Biochemist: What surface does the binder cover? The target is an HTH arsR-type domain-containing protein from Pseudomonadota.

Target sequence: MLESDVQPLSAGQVEDVAEVFRLLGEPNRLRIVLACLDGAHEVGEIVERLGLSQSLTSHHLRLLRTARILRAERRGRHVAYALDDDHVRDVVANMVAHLTEAHDHHGHSHPPHDGDLDQSEGAER

Starting nanobody: EVQLVESGGGLVQAGGSLRLSCVASGISISSSMNAWYRQPPGNERDWVATIFLGITDYADSVKGRFTVSRDNAKNTLYLQMNSLEPEDTATYYCWDVSKNIWGQGTLVTVSS

Backbone model:
């Protein structure tokens, strides 16, 4: 249960929150958000780190900025993107921790296989 | 059936104005992130404007001339285009971002 002064959300407010989660649920947008957990990054840094095209990265960054998931920070002639606030960061970071903690509770582990990552699409993972 | 239908395009002289409409059916746009994109002849589709929860954002090329808005009672997204220039000539599309639904487009031609 949330802090005691939180009022029930209206049906419209529930849909607003749901839309934010739907926006985060697109894998490329989520990868961009995860890349910004450690600080502000320019588009070129995000492109290089994630291997997405510049146009696709810029597309998602505009959507994330409009949703106030990320904010733009001016750095001279360049723009960097960071998480909009601690609430957004905490939601994302806590979900990641939840998933990794659940894997660790069992005390069982497997070594990484085959540099998996990435590879084929749909046929793997 | 869910669809978005744009209208309001046409031929206009440079310096003129047009208002595009995008009527949604089968979904409510009141809580959606929506956007306008345009495709100039022979070119890729370019971002124009985005709106979510009253927050708007615009491409630099249209700031101050274009305004995106929404009428939730009519389930309609609008793009008001003022001070039109020949380089604004394009097919304009509306988009519901999270549902990935595009309209069919409406052609705007700005003559010099």

Structural biologist: It covers two mainly helical stretches of the target, roughly E15 to L23 and H59 to R68, where charged residues surround a nonpolar patch. Numbering is sequential along each chain, with no antibody scheme. Every structure and outcome here is computed, and none is a laboratory measurement.

Biochemist: The first trial is I55N/K99R. What do those nanobody residues touch?

Structural biologist: I55 in CDR2 rests against target R68, and K99 in CDR3 sits near the like-charged target R22. Predicted affinity increases, making this the baseline. N55 hydrogen-bonds to R68 and the T66 backbone, while R99, still near R22, forms a salt bridge with E19. Either polar gain could be responsible.

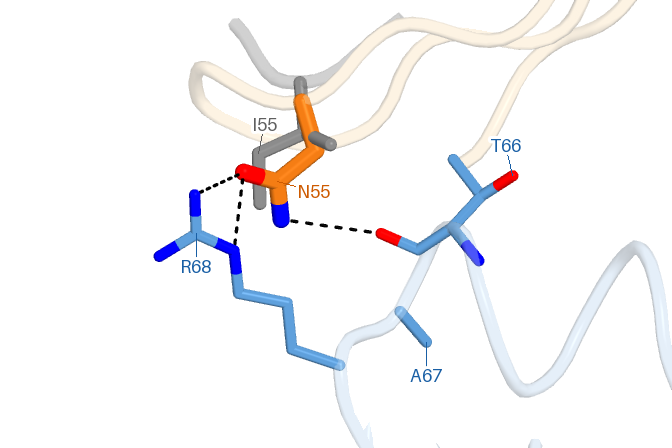
I55N beside target T66, A67 and R68, with the old side chain gray, the new one orange and target residues blue. These views use one predicted model apiece and draw its polar contacts as dashes; a bond that most other predictions lack is treated as absent in the text.

Biochemist: What about F52V/D57Y, both in CDR2?

Structural biologist: F52 lies against target E19, V20 and A67; D57 grazes R62, R65 and T66. The pair is predicted to be severely damaging, and no reliable binding arrangement emerges. Losing the ring or the negative charge near those arginines might explain it.

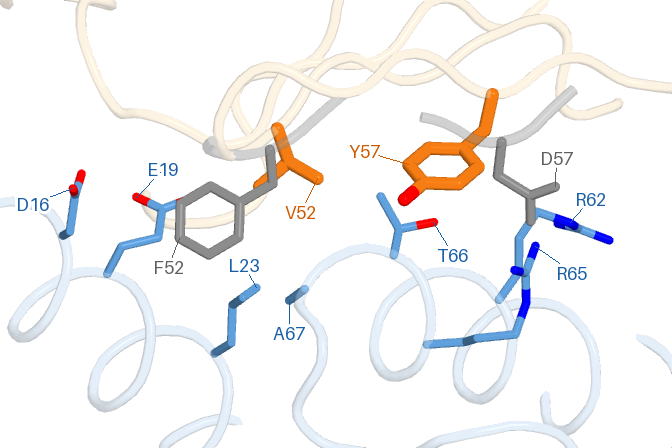
F52V/D57Y with target D16, E19, L23, R62, R65, T66 and A67.

Biochemist: And T50V alone?

Structural biologist: T50 in CDR2 touches target T66. The mutation is predicted to be advantageous and joins the baseline. Valine has the same partner, so the contacts don't explain the gain, though a methyl may fit there more comfortably than threonine's hydroxyl.

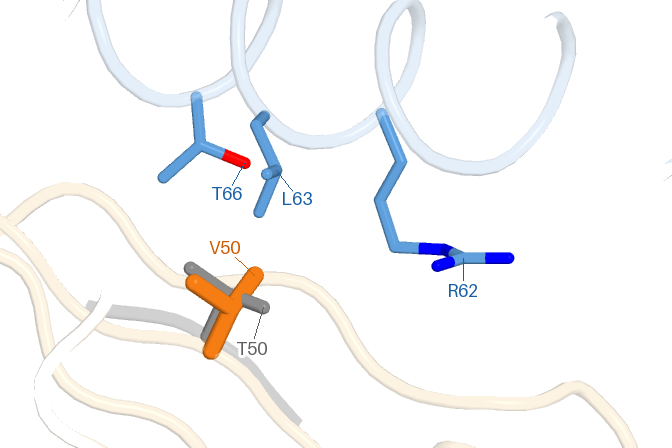
T50V with target R62, L63 and T66.

Biochemist: How does S32K/V50H fare?

Structural biologist: S32 in CDR1 brushes target E19, and V50 meets T66. Predicted affinity decreases, so the baseline stands. K32 leans on E19, and H50 reaches R62 and L63 and hydrogen-bonds to T66, while the nanobody's S98 loses target L23. These contacts don't clearly account for the drop.

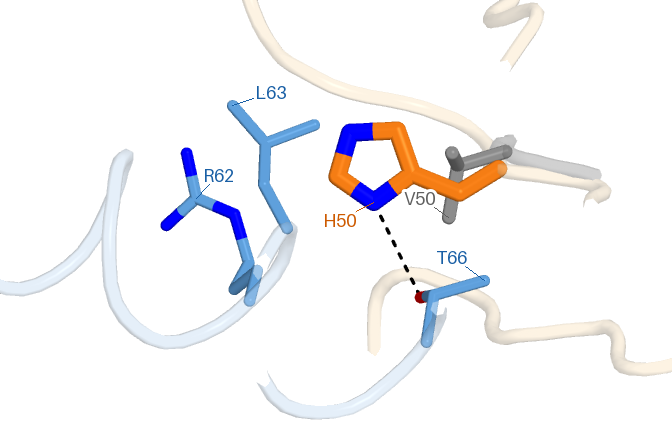
V50H with target R62, L63 and T66.

Biochemist: What happens with S31Y/F52L/W95E?

Structural biologist: S31 touches target E15 and hydrogen-bonds to D16 and the G12 backbone. F52 covers E19, V20 and A67, and W95 in CDR3 covers H59 and L63. The combination is predicted to be damaging. Y31 keeps only E15, L52 shifts toward L63 and T66, and E95 finds no lasting partner. The nanobody's M33 also loses both target leucines, L23 and L63. Poorer coverage of the nonpolar patch is a plausible cause.

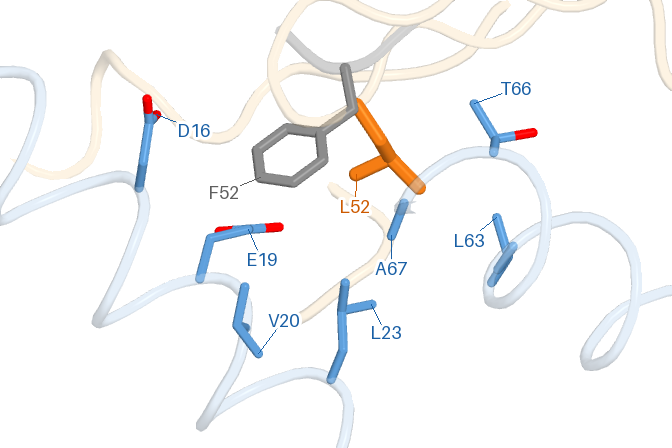
F52L with target D16, E19, V20, L23, L63, T66 and A67.

Biochemist: What of M33Y/D57Y?

Structural biologist: M33 in CDR1 contacts target L23, L63, T66 and A67, with a backbone hydrogen bond to E19. In this prediction D57 forms a salt bridge with R65. Predicted affinity decreases sharply, leaving no trustworthy pose. D57Y is common to both such collapses, which makes it a suspect, but a rigid ring at 33 might also crowd the interface.

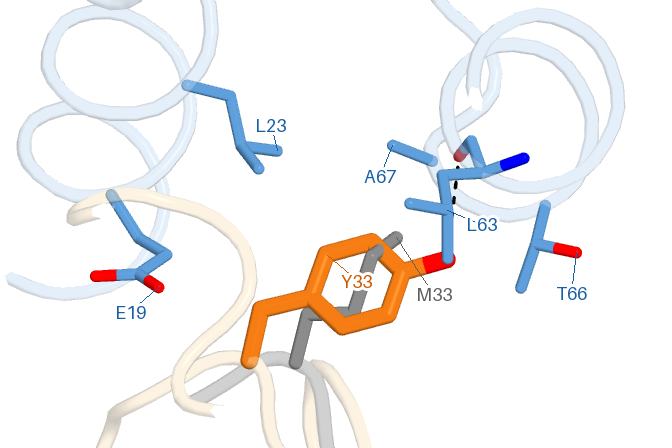
M33Y with target E19, L23, L63, T66 and A67.

Biochemist: And S31D/I51N/N55T?

Structural biologist: S31 contacts target G12, E15 and D16, I51 skims T66, and N55 bonds to the T66 backbone and touches R68. This set is predicted to be strongly damaging. D31 puts a negative charge near D16, N51 has no stable contact, and T55 loses both the bond and R68. Repulsion and a loosened CDR2 probably combine.

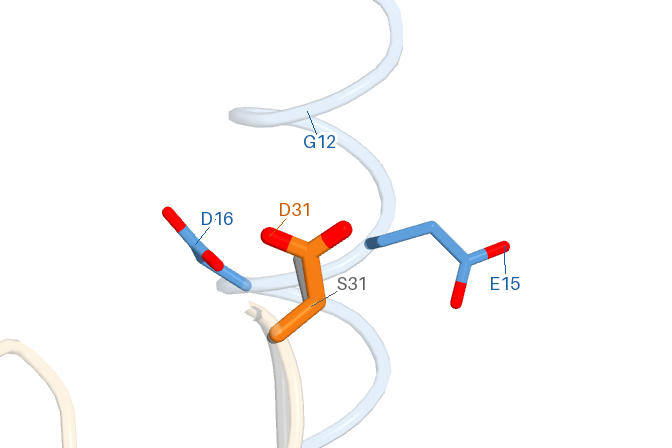
S31D with target G12, E15 and D16.

Biochemist: How about S31G/V50H/S98L?

Structural biologist: S31 has those same contacts, V50 touches target T66, and S98 in CDR3 hydrogen-bonds to E19 alongside R22 and L23. Predicted affinity increases, and all three enter the baseline. G31 hardly meets the target, H50 spans R62, L63 and T66 with a hydrogen bond to T66, and L98 lies against R22 and L23. In the nanobody, F52 gains L23 and T56 makes a backbone bond to R68, although M33 loses E19, L23 and A67. Better nonpolar contact around L23 may outweigh the lost bonds, but no mutation can take sole credit.

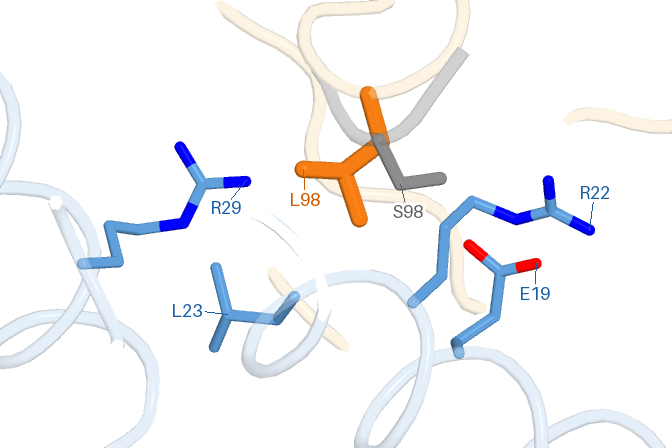
S98L with target E19, R22, L23 and R29.

Biochemist: What does G31V do?

Structural biologist: G31 only grazes target D16 and E19. Valine is predicted to be damaging. It makes little contact itself, and the nanobody's F52 loses target L23. Perhaps a branched side chain constrains CDR1 and shifts the fit.

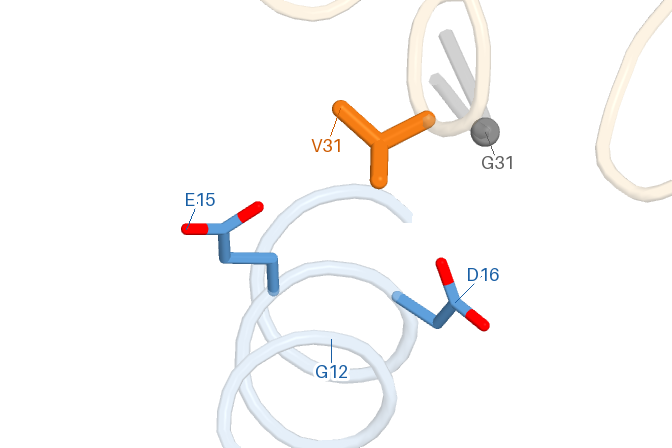
G31V with target G12, E15 and D16, the old binder superimposed on the new pose.

Biochemist: And L53S/N55L/L98S?

Structural biologist: L53 in CDR2 touches target D16, N55 bonds to the T66 backbone beside R68, and L98 meets R22 and L23. Here predicted affinity decreases. S53 and S98 hydrogen-bond to D16 and E19 respectively, but L55 loses the T66 bond, S98 leaves L23, and R99 loses its bridge to E19. The new bonds apparently fail to compensate.

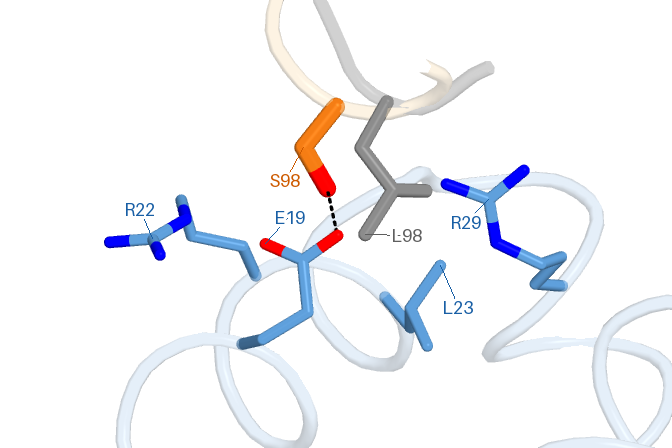
L98S with target E19, R22, L23 and R29.

Biochemist: What about L53S by itself?

Structural biologist: L53 rests on target D16. Serine is predicted to be tolerated, with no clear gain, so the baseline stays. It hydrogen-bonds to D16, while contacts elsewhere are traded. That points to N55L, L98S or both as the likelier cause of the previous drop.

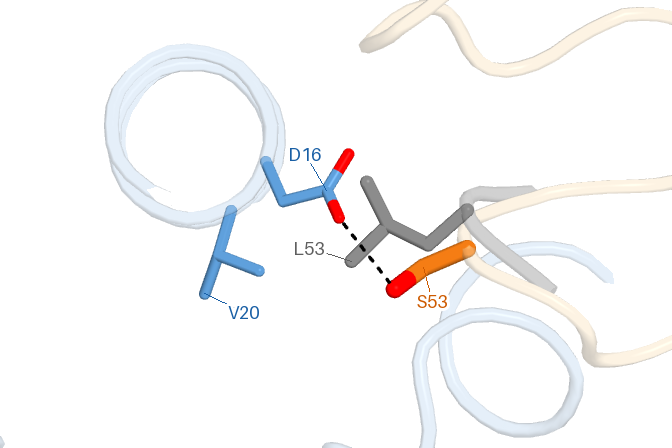
L53S with target D16 and V20.

Biochemist: And S28T/L53S?

Structural biologist: S28 in CDR1 has no regular target partner, and L53 touches D16. Predicted affinity is essentially unchanged, and neither is kept. S53 again bonds to D16, and T28 stays out of contact, which probably explains why it adds nothing.

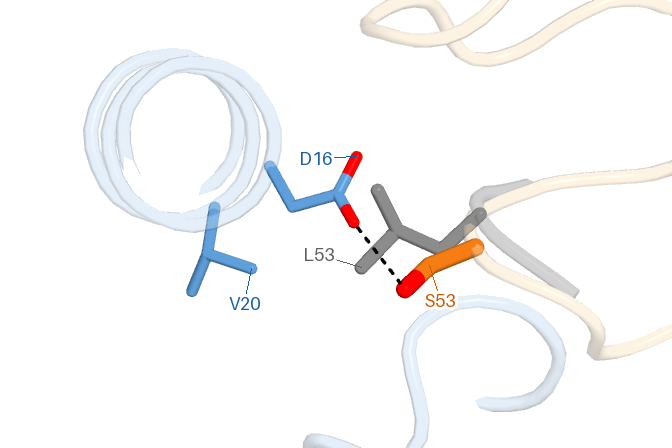
L53S with target D16 and V20.

Biochemist: How does S32K/I51Y turn out?

Structural biologist: S32 lightly touches target E19, and I51 does the same with T66. The pair is predicted to be tolerated but isn't carried forward. K32 forms a salt bridge with E15, Y51 remains marginal, and the nanobody's T56 loses its bond to R68. A bridge at the rim may be worth little because water competes for the charges.

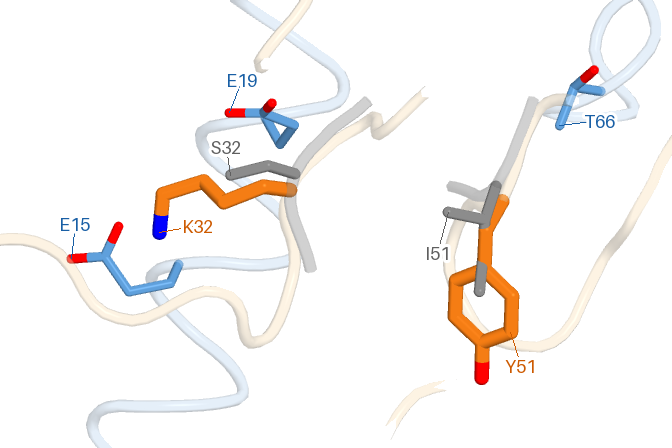
S32K/I51Y with target E15, E19 and T66.

Biochemist: What if H50T restores the starting residue?

Structural biologist: H50 contacts target R62, L63 and T66 and hydrogen-bonds to T66. Predicted affinity decreases on reversion. Threonine touches only T66, without the bond, so histidine's wider reach seems to help in this background. That doesn't rank histidine against valine, since V50H always comes with other mutations.

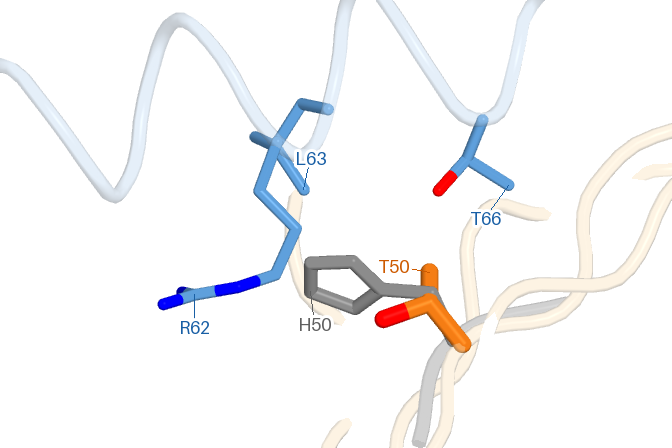
H50T with target R62, L63 and T66.

Biochemist: And S32R/M33N?

Structural biologist: S32 brushes target E19, while M33 sits against L63 and T66. A large decrease in affinity is predicted. R32 bridges to E19, but N33 scarcely reaches L23 and L63, H50 loses its bond to T66, and F52 loses L23. A short polar residue probably suits this nonpolar patch poorly, though R32 may contribute too.

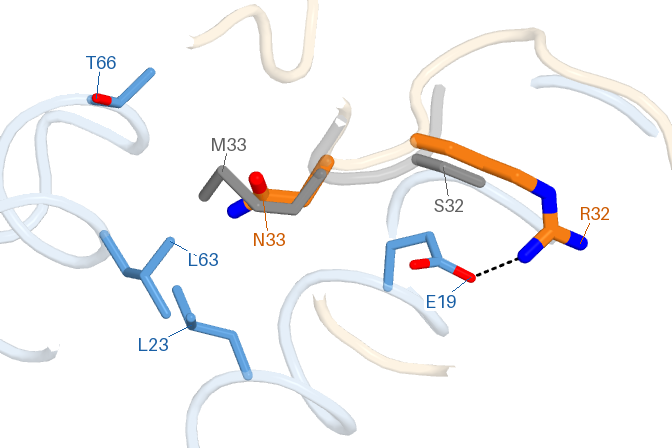
S32R/M33N with target E19, L23, L63 and T66.

Biochemist: What about G31F/L53E/R99S?

Structural biologist: G31 skims target D16 and E19, L53 touches D16, and R99 bridges to E19 while lying against R22. These mutations are predicted to be severely damaging, and the binder can't be placed with confidence. Bulk at 31, an acid near D16 and the lost bridge are all possible causes.

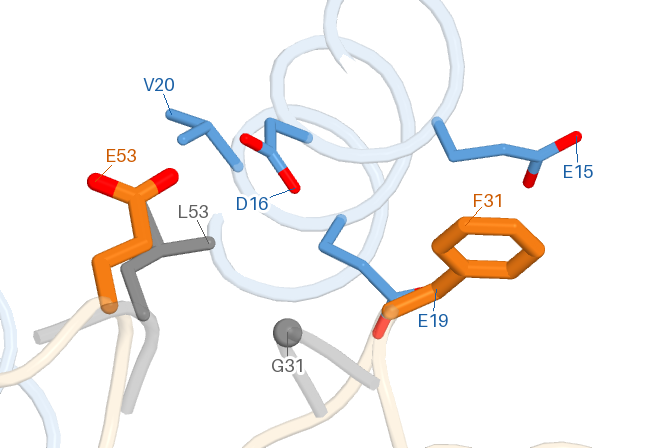
G31F/L53E with target E15, D16, E19 and V20, the variant superimposed on the earlier design's pose.

Biochemist: And I29L?

Structural biologist: I29 in CDR1 makes no persistent target contact. The swap is predicted to be tolerated, and the baseline is unchanged. Leucine makes none either, as might be expected for a conservative change outside the interface.

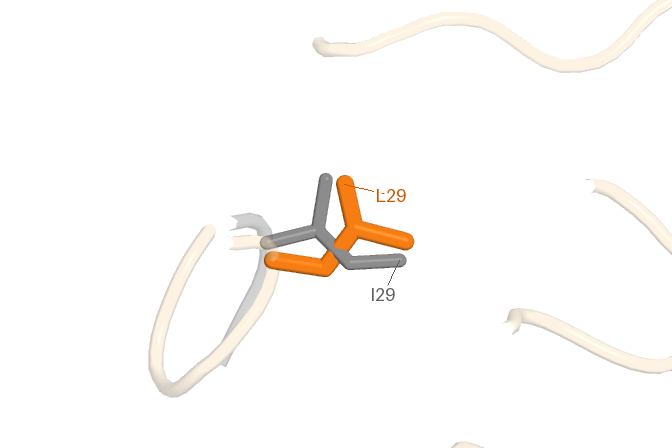
I29L, with no target residue near enough to be drawn.

Biochemist: Which design comes out best overall?

Structural biologist: The one carrying S31G/T50H/I55N/S98L/K99R. Its predicted affinity is far above that of the starting design, and its interface is modelled with confidence.

Final nanobody: EVQLVESGGGLVQAGGSLRLSCVASGISISGSMNAWYRQPPGNERDWVAHIFLGNTDYADSVKGRFTVSRDNAKNTLYLQMNSLEPEDTATYYCWDVLRNIWGQGTLVTVSS

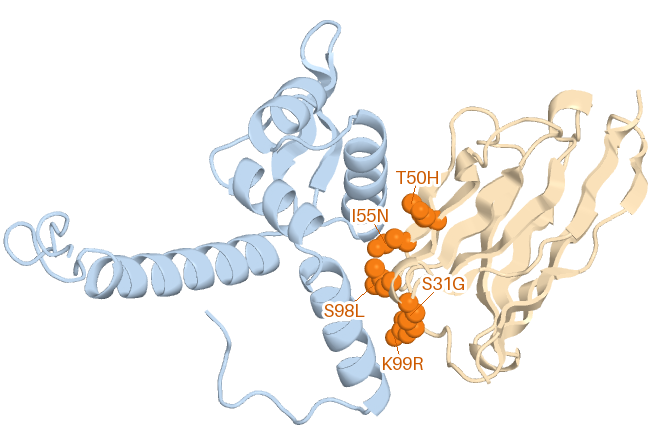
The whole final complex, with the target pale blue, the binder pale orange and side chains that differ from the start as orange spheres.

Biochemist: So what does this target want from a binder?

Structural biologist: The predictions favor nonpolar coverage of target V20, L23, L63 and A67, supplied by the nanobody's M33, F52, V97 and L98, with W47 and W95 against target R62 and H59. Around target R65 to R68 they favor polar partners: histidine at 50 and asparagine at 55 bonding to T66, the T56 backbone bonding to R68, and aspartate at 57 bridging to both arginines. On the other side, arginine at 99 pairs with target E19.

Glycine suits position 31, while 53 accepts leucine or serine, and conservative changes at 28 and 29 matter little. The predictions argue against bulk at 31, acids facing target D16, and replacing M33, F52, D57 or W95. Apart from G31V, those warnings rest on combined mutations, so the blame on any single one remains an inference.